# Side-chain changes in a nanobody over the helix and strand surface of a FeoA-like domain

## The surface and the starting binder

The binder covers a surface where one helix lies beside several strands and the loops that join them. Much of it is hydrophobic, with leucine, isoleucine, valine, methionine and proline side chains exposed, and arginines sit among and around them. The target is the ferrous iron transporter FeoA-like domain-containing protein from Bacillaceae; the sequence shown may be one domain of it. The binder is a nanobody, a single antibody domain. Structures and outcomes alike are computed: each verdict on a change rests on a predicted score for the interface, and nothing here is measured.

Target sequence: MTLTELKEGESAYITTLEGVQQLVKKRLLHIGLDEGSYVTLHRILPIGGPCLLECSGQMIGIRRKDARKIKVKKI

Starting binder sequence: QVQLVETGGGLVQPGGSLRLSCAASGFTFSSSEMGWARQVPGKGLEWVSYISTGGSAYYQDSVKGRFTISRDNAKSTVYLQMNSLKPEDTAVYYCATDGGDVGIMVFGSSWGQGTQVTVSS

Numbering is sequential along each chain shown. The target's helix contributes Leu23, Val24, Arg27, Leu28 and Ile31. Its strands contribute Leu45, Pro50, Leu52, Met59, Gly61 and Ile62, among others, and its loops include Pro46, Ile47 and Arg63.

In the starting model, the binder's third loop (CDR3) does most of the work. Val102 and Ile104 lie against the helix, Val106 meets target Ile31, and Phe107 covers target Leu52 and Met59. The backbones of Gly103, Met105 and Phe107 hydrogen-bond with those of target Arg63, Gly61 and Met59. Beside this loop, framework Trp47 rests on target Leu45 and Leu52, and CDR2 adds Tyr50 and Tyr58 near target Leu45, Pro46 and Pro50. This binder is the first template; a change joins the template only when it ranks higher.

## Round 1: Tyrosine 50 to lysine

Tyr50, in CDR2, lays its aromatic ring against target Leu45 and Pro50. The change puts a long, positively charged chain in its place. It ranks lower than the template, which stays as it is. The model does not settle on a placement for the complex with Lys50, so no new contacts can be described. A likely reason is that a charged chain covers a leucine and a proline less well than an aromatic ring does.

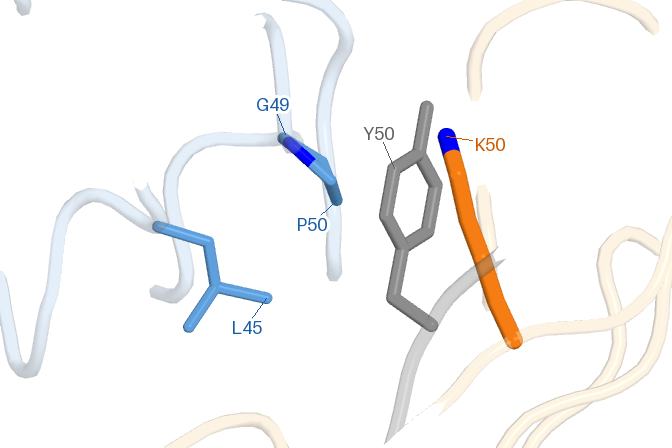
Tyrosine 50 to lysine, with the old side chain in gray, the new one in orange and target residues Leu45, Gly49 and Pro50 in blue. Each close-up shows one of several predicted models, with close polar atoms joined by dashes; some don't hold up in repeat predictions, and the text doesn't count them.

## Round 2: Isoleucine 104 to phenylalanine, with phenylalanine 107 to valine

Both changes fall in CDR3. Ile104 fits among target Val24, Arg27, Leu28 and Ile62, while Phe107 covers target Leu52 and Met59 and shares a backbone hydrogen bond with Met59. The pair moves aromatic bulk from one position to the other. The calculation disfavors it, and the template is kept. With no reliable pose for the variant, the loss cannot be assigned to either change; a poorer match of size at one or both sites is a plausible cause.

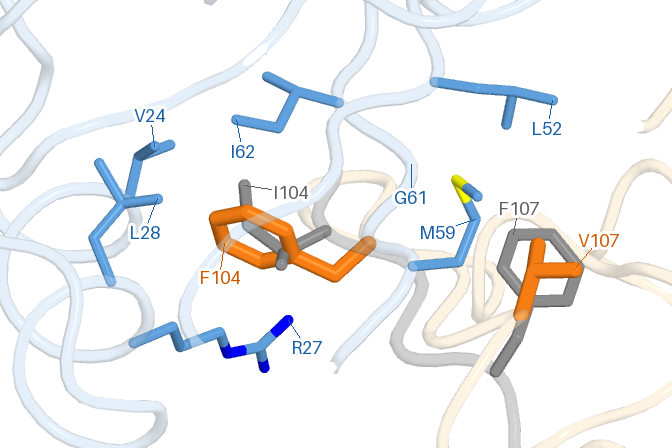
Isoleucine 104 to phenylalanine and phenylalanine 107 to valine, with target residues Val24, Arg27, Leu28, Leu52, Met59, Gly61 and Ile62.

## Round 3: Tyrosine 50 to aspartate

The same CDR2 tyrosine, still resting on target Leu45 and Pro50, now gives way to a short, negatively charged side chain. This change is expected to hurt, and the template does not move. Again the predicted complex is too uncertain to read contacts from. Aspartate removes the ring and brings a charge to a hydrophobic patch, which probably accounts for the lower rank.

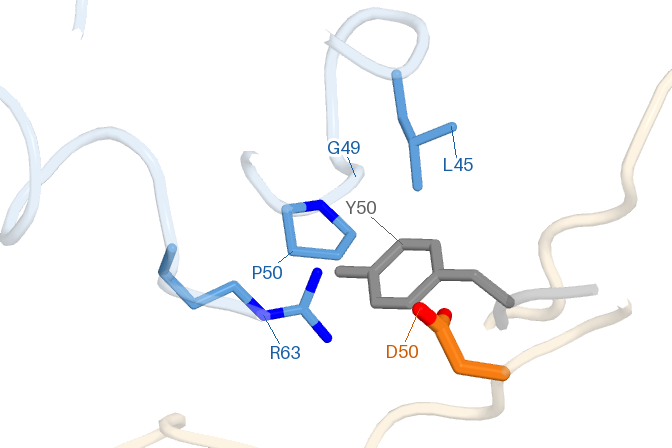
Tyrosine 50 to aspartate, with target residues Leu45, Gly49, Pro50 and Arg63.

## Round 4: Threonine 53 to serine, with valine 106 to leucine

Thr53, in CDR2, has no steady contact with the target. Val106, in CDR3, packs against target Ile31 on the helix. Together the two changes rank higher, and both enter the template. Ser53 still makes no steady contact. Leu106 lightly touches target Ile31, Gln58, Met59 and Ile60, so it reaches more of the surface, though loosely. The longer hydrophobic chain may be what helps, but neither change is tested alone.

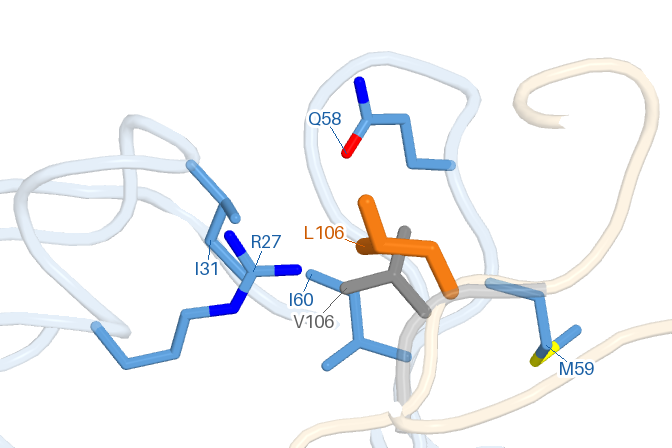
Valine 106 to leucine, with target residues Arg27, Ile31, Gln58, Met59 and Ile60.

## Round 5: Tyrosine 50 to phenylalanine, with methionine 105 to leucine

Phenylalanine keeps the ring of Tyr50, which rests on target Leu45 and Pro50, but drops its hydroxyl. In CDR3, Met105 meets target Gly61 through a backbone hydrogen bond, and leucine there changes only the side chain. The combination ranks lower than the new template and is not adopted. No dependable pose emerges. Both replacements are hydrophobic, so the contacts leave the result unexplained, and the two effects cannot be separated.

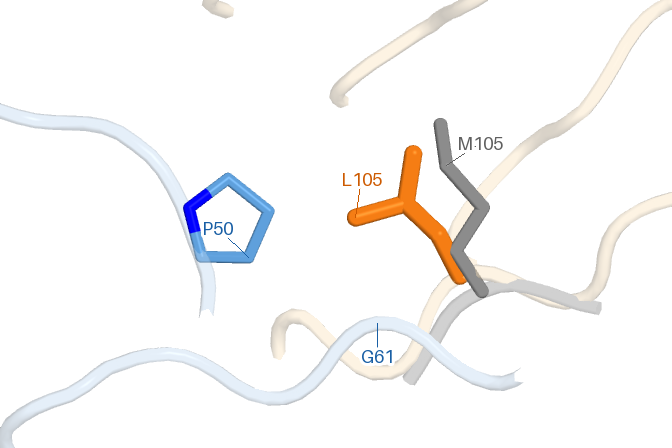
Methionine 105 to leucine, with target residues Pro50 and Gly61.

## Round 6: Serine 52 to tyrosine

Ser52 sits in CDR2 without a steady contact to the target. Tyrosine gives this position a large aromatic side chain. The calculation disfavors the change, so serine remains. Yet Tyr52 does find partners: it packs on target Gly49 and Pro50, and its side chain hydrogen-bonds to the backbone of Gly49. Elsewhere, Ile104 loses its contact with target Ile62. The added bulk may disturb the fit of the rest of the binder, but the contacts alone do not show why the rank falls.

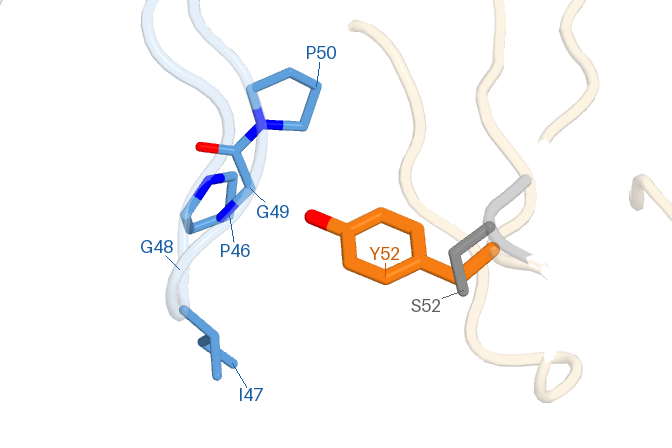
Serine 52 to tyrosine, with target residues Pro46, Ile47, Gly48, Gly49 and Pro50.

## Round 7: Glutamate 33 to arginine, with tyrosine 50 to tryptophan

Glu33, in CDR1, lightly touches target Arg63, and Tyr50 rests on target Leu45 and Pro50. One change reverses a charge; the other enlarges an aromatic ring. The pair ranks far lower, leaving the template intact. The variant's placement is unclear. Arginine facing target Arg63 would set like charges near each other, a probable part of the loss, although the tryptophan may also contribute.

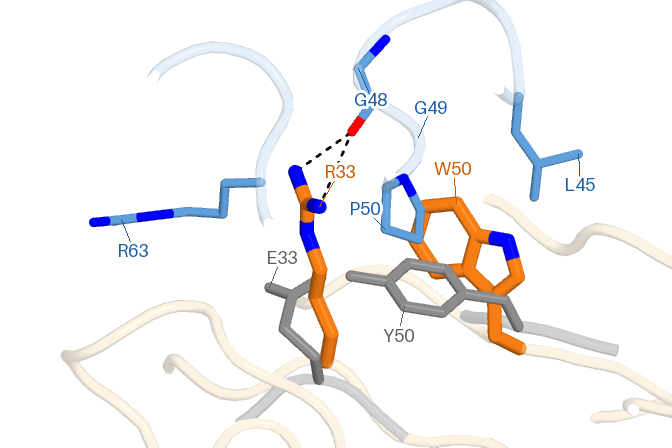
Tyrosine 50 to tryptophan and glutamate 33 to arginine, with target residues Leu45, Gly48, Gly49, Pro50 and Arg63.

## Round 8: Tyrosine 58 to aspartate, with isoleucine 104 to valine

Tyr58, in CDR2, packs on target Leu45, Pro46 and Gly49, and its side chain hydrogen-bonds to the backbone of Ile47. Ile104 touches target Val24, Arg27, Leu28 and Ile62. Changing both is expected to hurt, and neither is kept. Asp58 forms a salt bridge with target Arg43 and still touches Leu45. Val104 keeps only Arg27 and Leu28, while Gly103 gains a backbone hydrogen bond with Arg63. The new salt bridge seems not to repay the loss of the aromatic ring, but this round cannot isolate that effect.

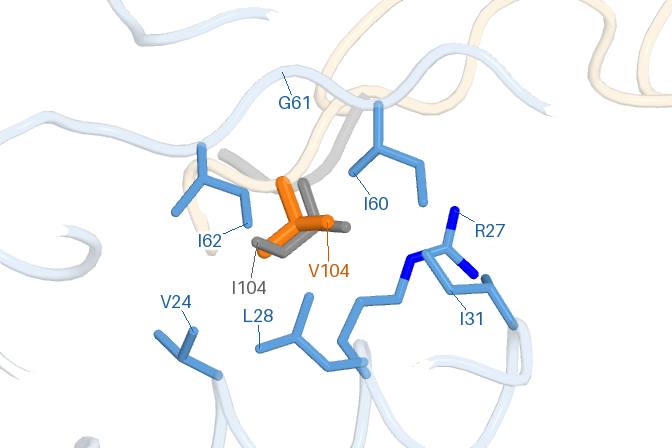
Isoleucine 104 to valine, with target residues Val24, Arg27, Leu28, Ile31, Ile60, Gly61 and Ile62.

## Round 9: Aspartate 98 to tyrosine

Asp98 lies at the start of CDR3 and only grazes target Arg63. Tyrosine swaps its negative charge for a neutral aromatic ring. The variant ranks below the template, and aspartate stays. Its pose is too unsure to supply contacts. Losing an acid close to an arginine is a reasonable explanation.

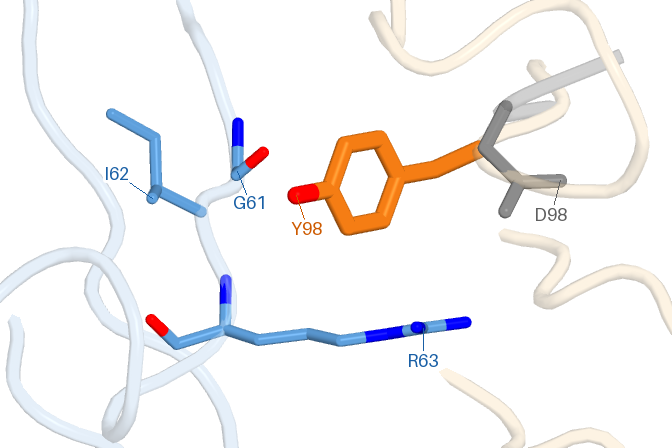
Aspartate 98 to tyrosine, laid onto the earlier design's pose, with target residues Gly61, Ile62 and Arg63.

## Round 10: Valine 102 to leucine

In the current template, Val102 of CDR3 packs on target Leu23 and Arg27. Leucine is also hydrophobic, only larger. The two versions rank about level, so the template keeps valine. Leu102 holds on to Arg27 but not Leu23, and Ile104 loses its contact with Ile62. The similar character of the two side chains may explain why so little changes.

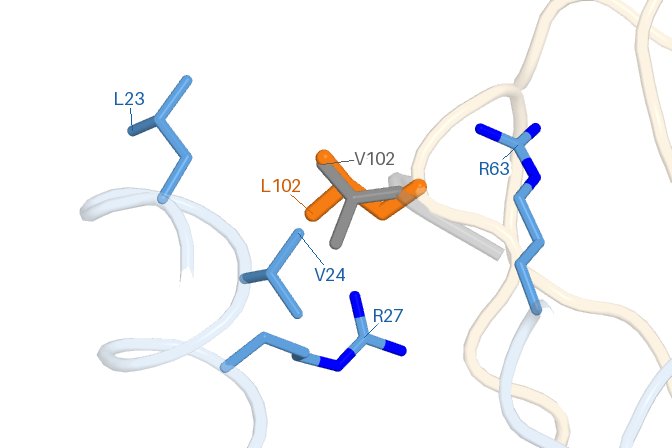
Valine 102 to leucine, with target residues Leu23, Val24, Arg27 and Arg63.

## Round 11: Valine 102 to asparagine

The starting point is the same valine, against target Leu23 and Arg27, but the replacement now carries a polar amide. The calculation disfavors it, and valine is retained. Asn102 touches the same two residues, and Gly103 even gains a backbone hydrogen bond with target Arg63. What suffers may be the quality of the contact, since an amide gives Leu23 less hydrophobic cover.

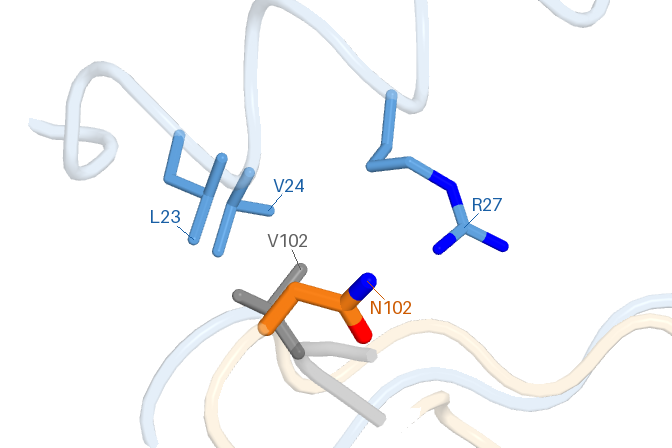
Valine 102 to asparagine, with target residues Leu23, Val24 and Arg27.

## Round 12: Isoleucine 104 to valine

This change, seen earlier beside aspartate 58, now stands alone. Ile104 touches target Val24, Arg27, Leu28 and Ile62; valine is slightly smaller. On its own the change is favored by the calculation, and Val104 joins the template. It packs on Arg27 and Leu28 only, so the contacts do not explain the gain; an easier fit for the smaller side chain is one possibility. Because the template is the same as in Round 8, the earlier loss points to aspartate 58, alone or in combination.

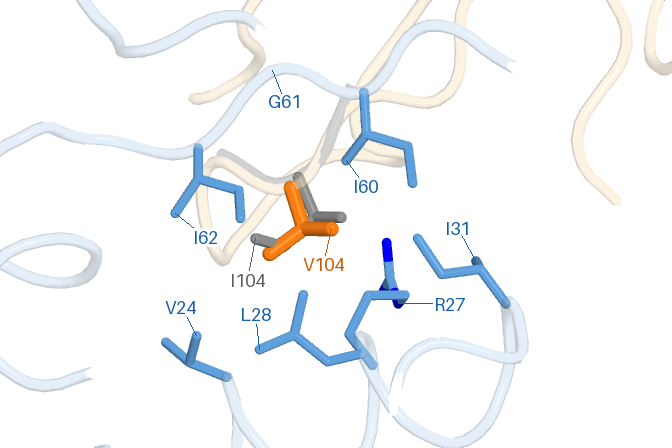
Isoleucine 104 to valine, with target residues Val24, Arg27, Leu28, Ile31, Ile60, Gly61 and Ile62.

## Round 13: Serine 52 to tyrosine, with valine 104 in place

Ser52 still has no steady target contact, and the same change is repeated in the new template. It ranks far lower, so serine stays. The side chain of Tyr52 hydrogen-bonds to the backbones of target Pro46 and Gly49. Trp47 gains contact with Arg43, Tyr50 with Leu45, and Gly103 a backbone bond with Arg63, but Tyr58 gives up Leu45 and Gly49. Crowding of Tyr58 by its new neighbor may contribute; the contacts do not account for so large a drop.

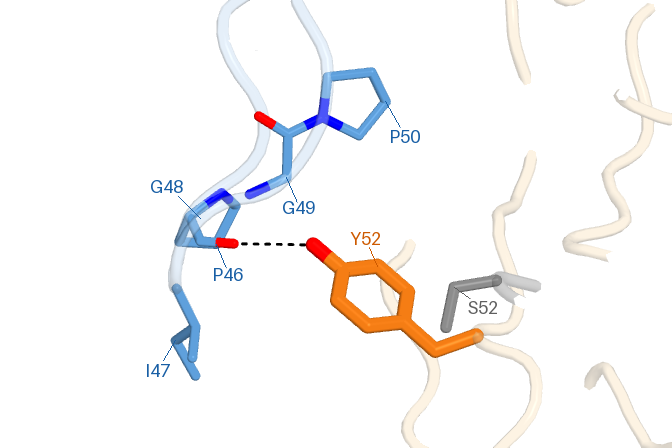
Serine 52 to tyrosine in the valine 104 template, with target residues Pro46, Ile47, Gly48, Gly49 and Pro50.

## Round 14: Glycine 103 to asparagine

Gly103, in the middle of CDR3, passes close to target Gly61, Ile62 and Arg63. Asparagine adds a side chain where there is none. The change is expected to hurt badly, and glycine is kept. No trustworthy pose is available. The likeliest reason is size: the backbone runs close to the target here, leaving little room for a side chain.

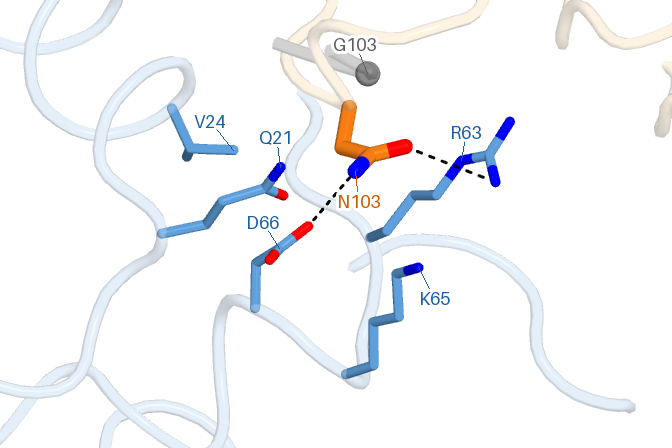
Glycine 103 to asparagine, with target residues Gln21, Val24, Arg63, Lys65 and Asp66.

## Round 15: Aspartate 98 to tyrosine, with valine 104 in place

Asp98 now lightly touches both target Arg27 and Arg63. Replacing it with tyrosine again removes the acid. The variant falls far below the template, which is unchanged. Its contacts remain undefined, but the loss of a negative charge near two arginines fits this result as it does the earlier one.

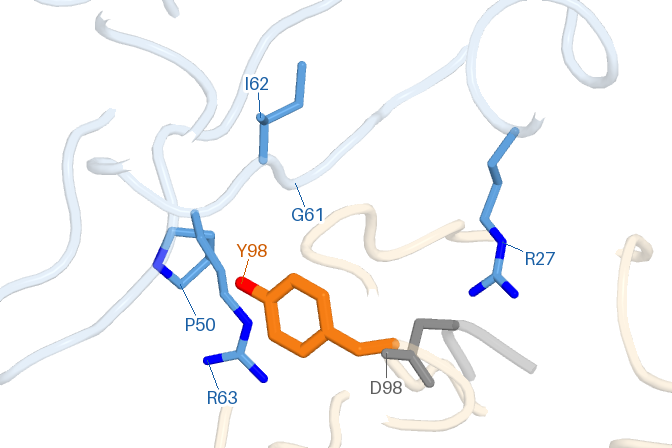
Aspartate 98 to tyrosine in the valine 104 template, with target residues Arg27, Pro50, Gly61, Ile62 and Arg63.

## Round 16: Valine 102 to glutamate

Val102 now packs on target Leu23, Val24 and Arg27. Glutamate could in principle pair with the arginine, but it also brings a charge to the two hydrophobic residues. The calculation strongly disfavors it, and valine holds its place. The model gives no clear pose, so no salt bridge can be claimed. The cost of setting a charge against Leu23 and Val24 probably outweighs any attraction to Arg27.

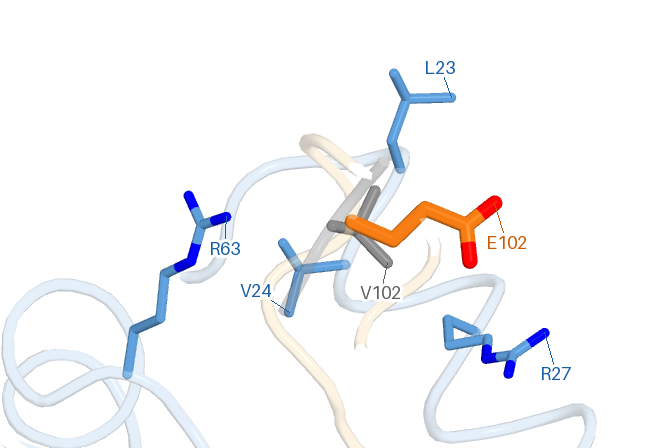
Valine 102 to glutamate, with target residues Leu23, Val24, Arg27 and Arg63.

## Round 17: Valine 102 to tyrosine

Here the valine that touches target Leu23, Val24 and Arg27 becomes a large aromatic residue. The rank is about the same, and the template is left alone. Tyr102 packs on Leu23 and Val24 but no longer on Arg27. Its ring can still cover the hydrophobic residues, which may offset the lost contact.

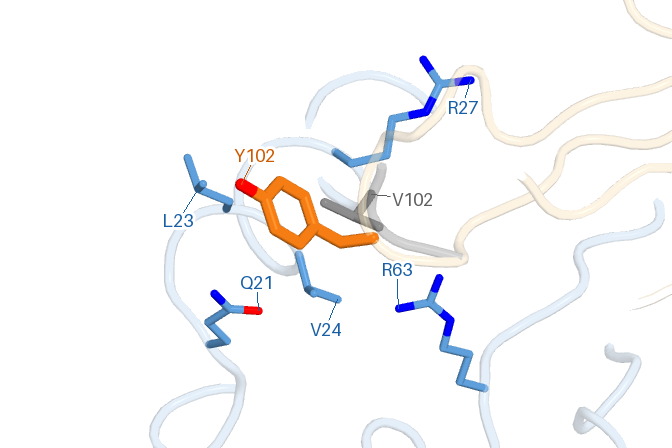
Valine 102 to tyrosine, with target residues Gln21, Leu23, Val24, Arg27 and Arg63.

## Round 18: Valine 102 to threonine

Threonine is close to valine in size but exchanges a methyl for a hydroxyl, in the same spot beside target Leu23, Val24 and Arg27. This change ranks far higher, and Thr102 enters the template. It packs on Leu23 and Arg27 and lets go of Val24. Nearby, Gly103 gains a backbone hydrogen bond with Arg63, and the backbone of Val104 hydrogen-bonds to Arg27. These neighboring bonds may explain much of the gain, as the side chain itself touches less.

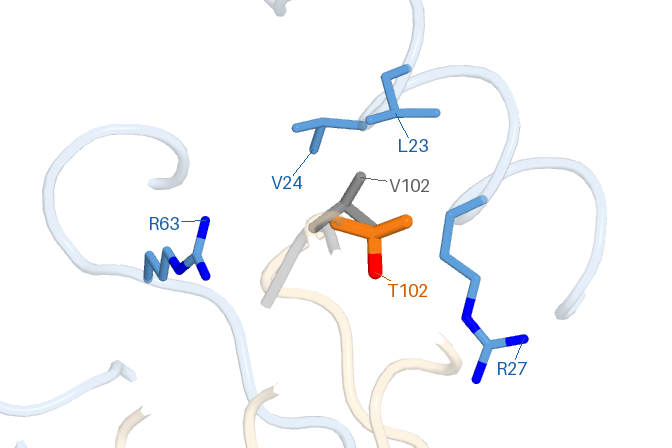
Valine 102 to threonine, with target residues Leu23, Val24, Arg27 and Arg63.

## Round 19: Phenylalanine 107 to aspartate

Phe107, near the end of CDR3, covers target Leu52 and Met59 and shares a backbone hydrogen bond with Met59. Aspartate replaces the ring with a small charged group. It ranks far lower and is not carried forward. The variant has no well-defined pose. Loss of hydrophobic cover, with a charge left in its place, is the probable cause.

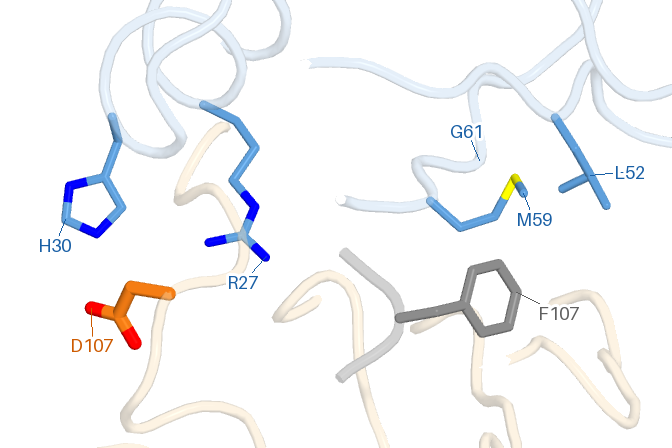
Phenylalanine 107 to aspartate, laid onto the earlier design's pose, with target residues Arg27, His30, Leu52, Met59 and Gly61.

## The best design

The best design is the template from Round 18. It carries serine 53, leucine 106, valine 104 and threonine 102, and it ranks far higher than the starting binder.

Final binder sequence: QVQLVETGGGLVQPGGSLRLSCAASGFTFSSSEMGWARQVPGKGLEWVSYISSGGSAYYQDSVKGRFTISRDNAKSTVYLQMNSLKPEDTAVYYCATDGGDTGVMLFGSSWGQGTQVTVSS

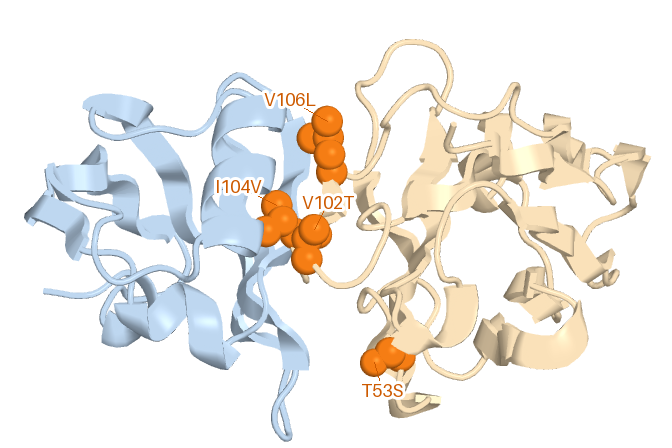
The whole final complex, with the target in pale blue, the binder in pale orange and the side chains that differ from the start as orange spheres.

## What this target wants from a binder

The predictions favor hydrophobic cover over the strands, close backbone pairing along target Met59 to Arg63, and acids near the arginines.

Over the strands, Phe107 covers target Leu52 and Met59, and aspartate there is strongly disfavored. Tyr50 rests on Pro50; lysine and aspartate each fail alone, while phenylalanine and tryptophan fail only in company, so they remain open questions. Tyr58 covers Leu45, Gly49 and Pro50 and bonds to the backbone of Ile47. Aspartate is a doubtful replacement, though it was tried only alongside valine 104. Position 52 is best left small, since tyrosine loses twice despite making new contacts.

Against the helix, position 104 favors valine over isoleucine. Position 102 favors threonine, accepts leucine or tyrosine with little change, and disfavors asparagine and especially glutamate. Leucine 106 looks useful beside Ile31 and Gln58, but it shares its credit with serine 53.

Glycine suits position 103, where the backbone pairs with Arg63 and an asparagine side chain is costly. Around that arginine, Glu33 and Asp101 form modelled salt bridges, and Asp98 is worth keeping, as tyrosine fails there twice. Arginine at 33 looks unwise, though it was tried only with tryptophan 50. Asp61 pairs with target Arg43, while Lys64 sits near it with a like charge, an untested place for improvement.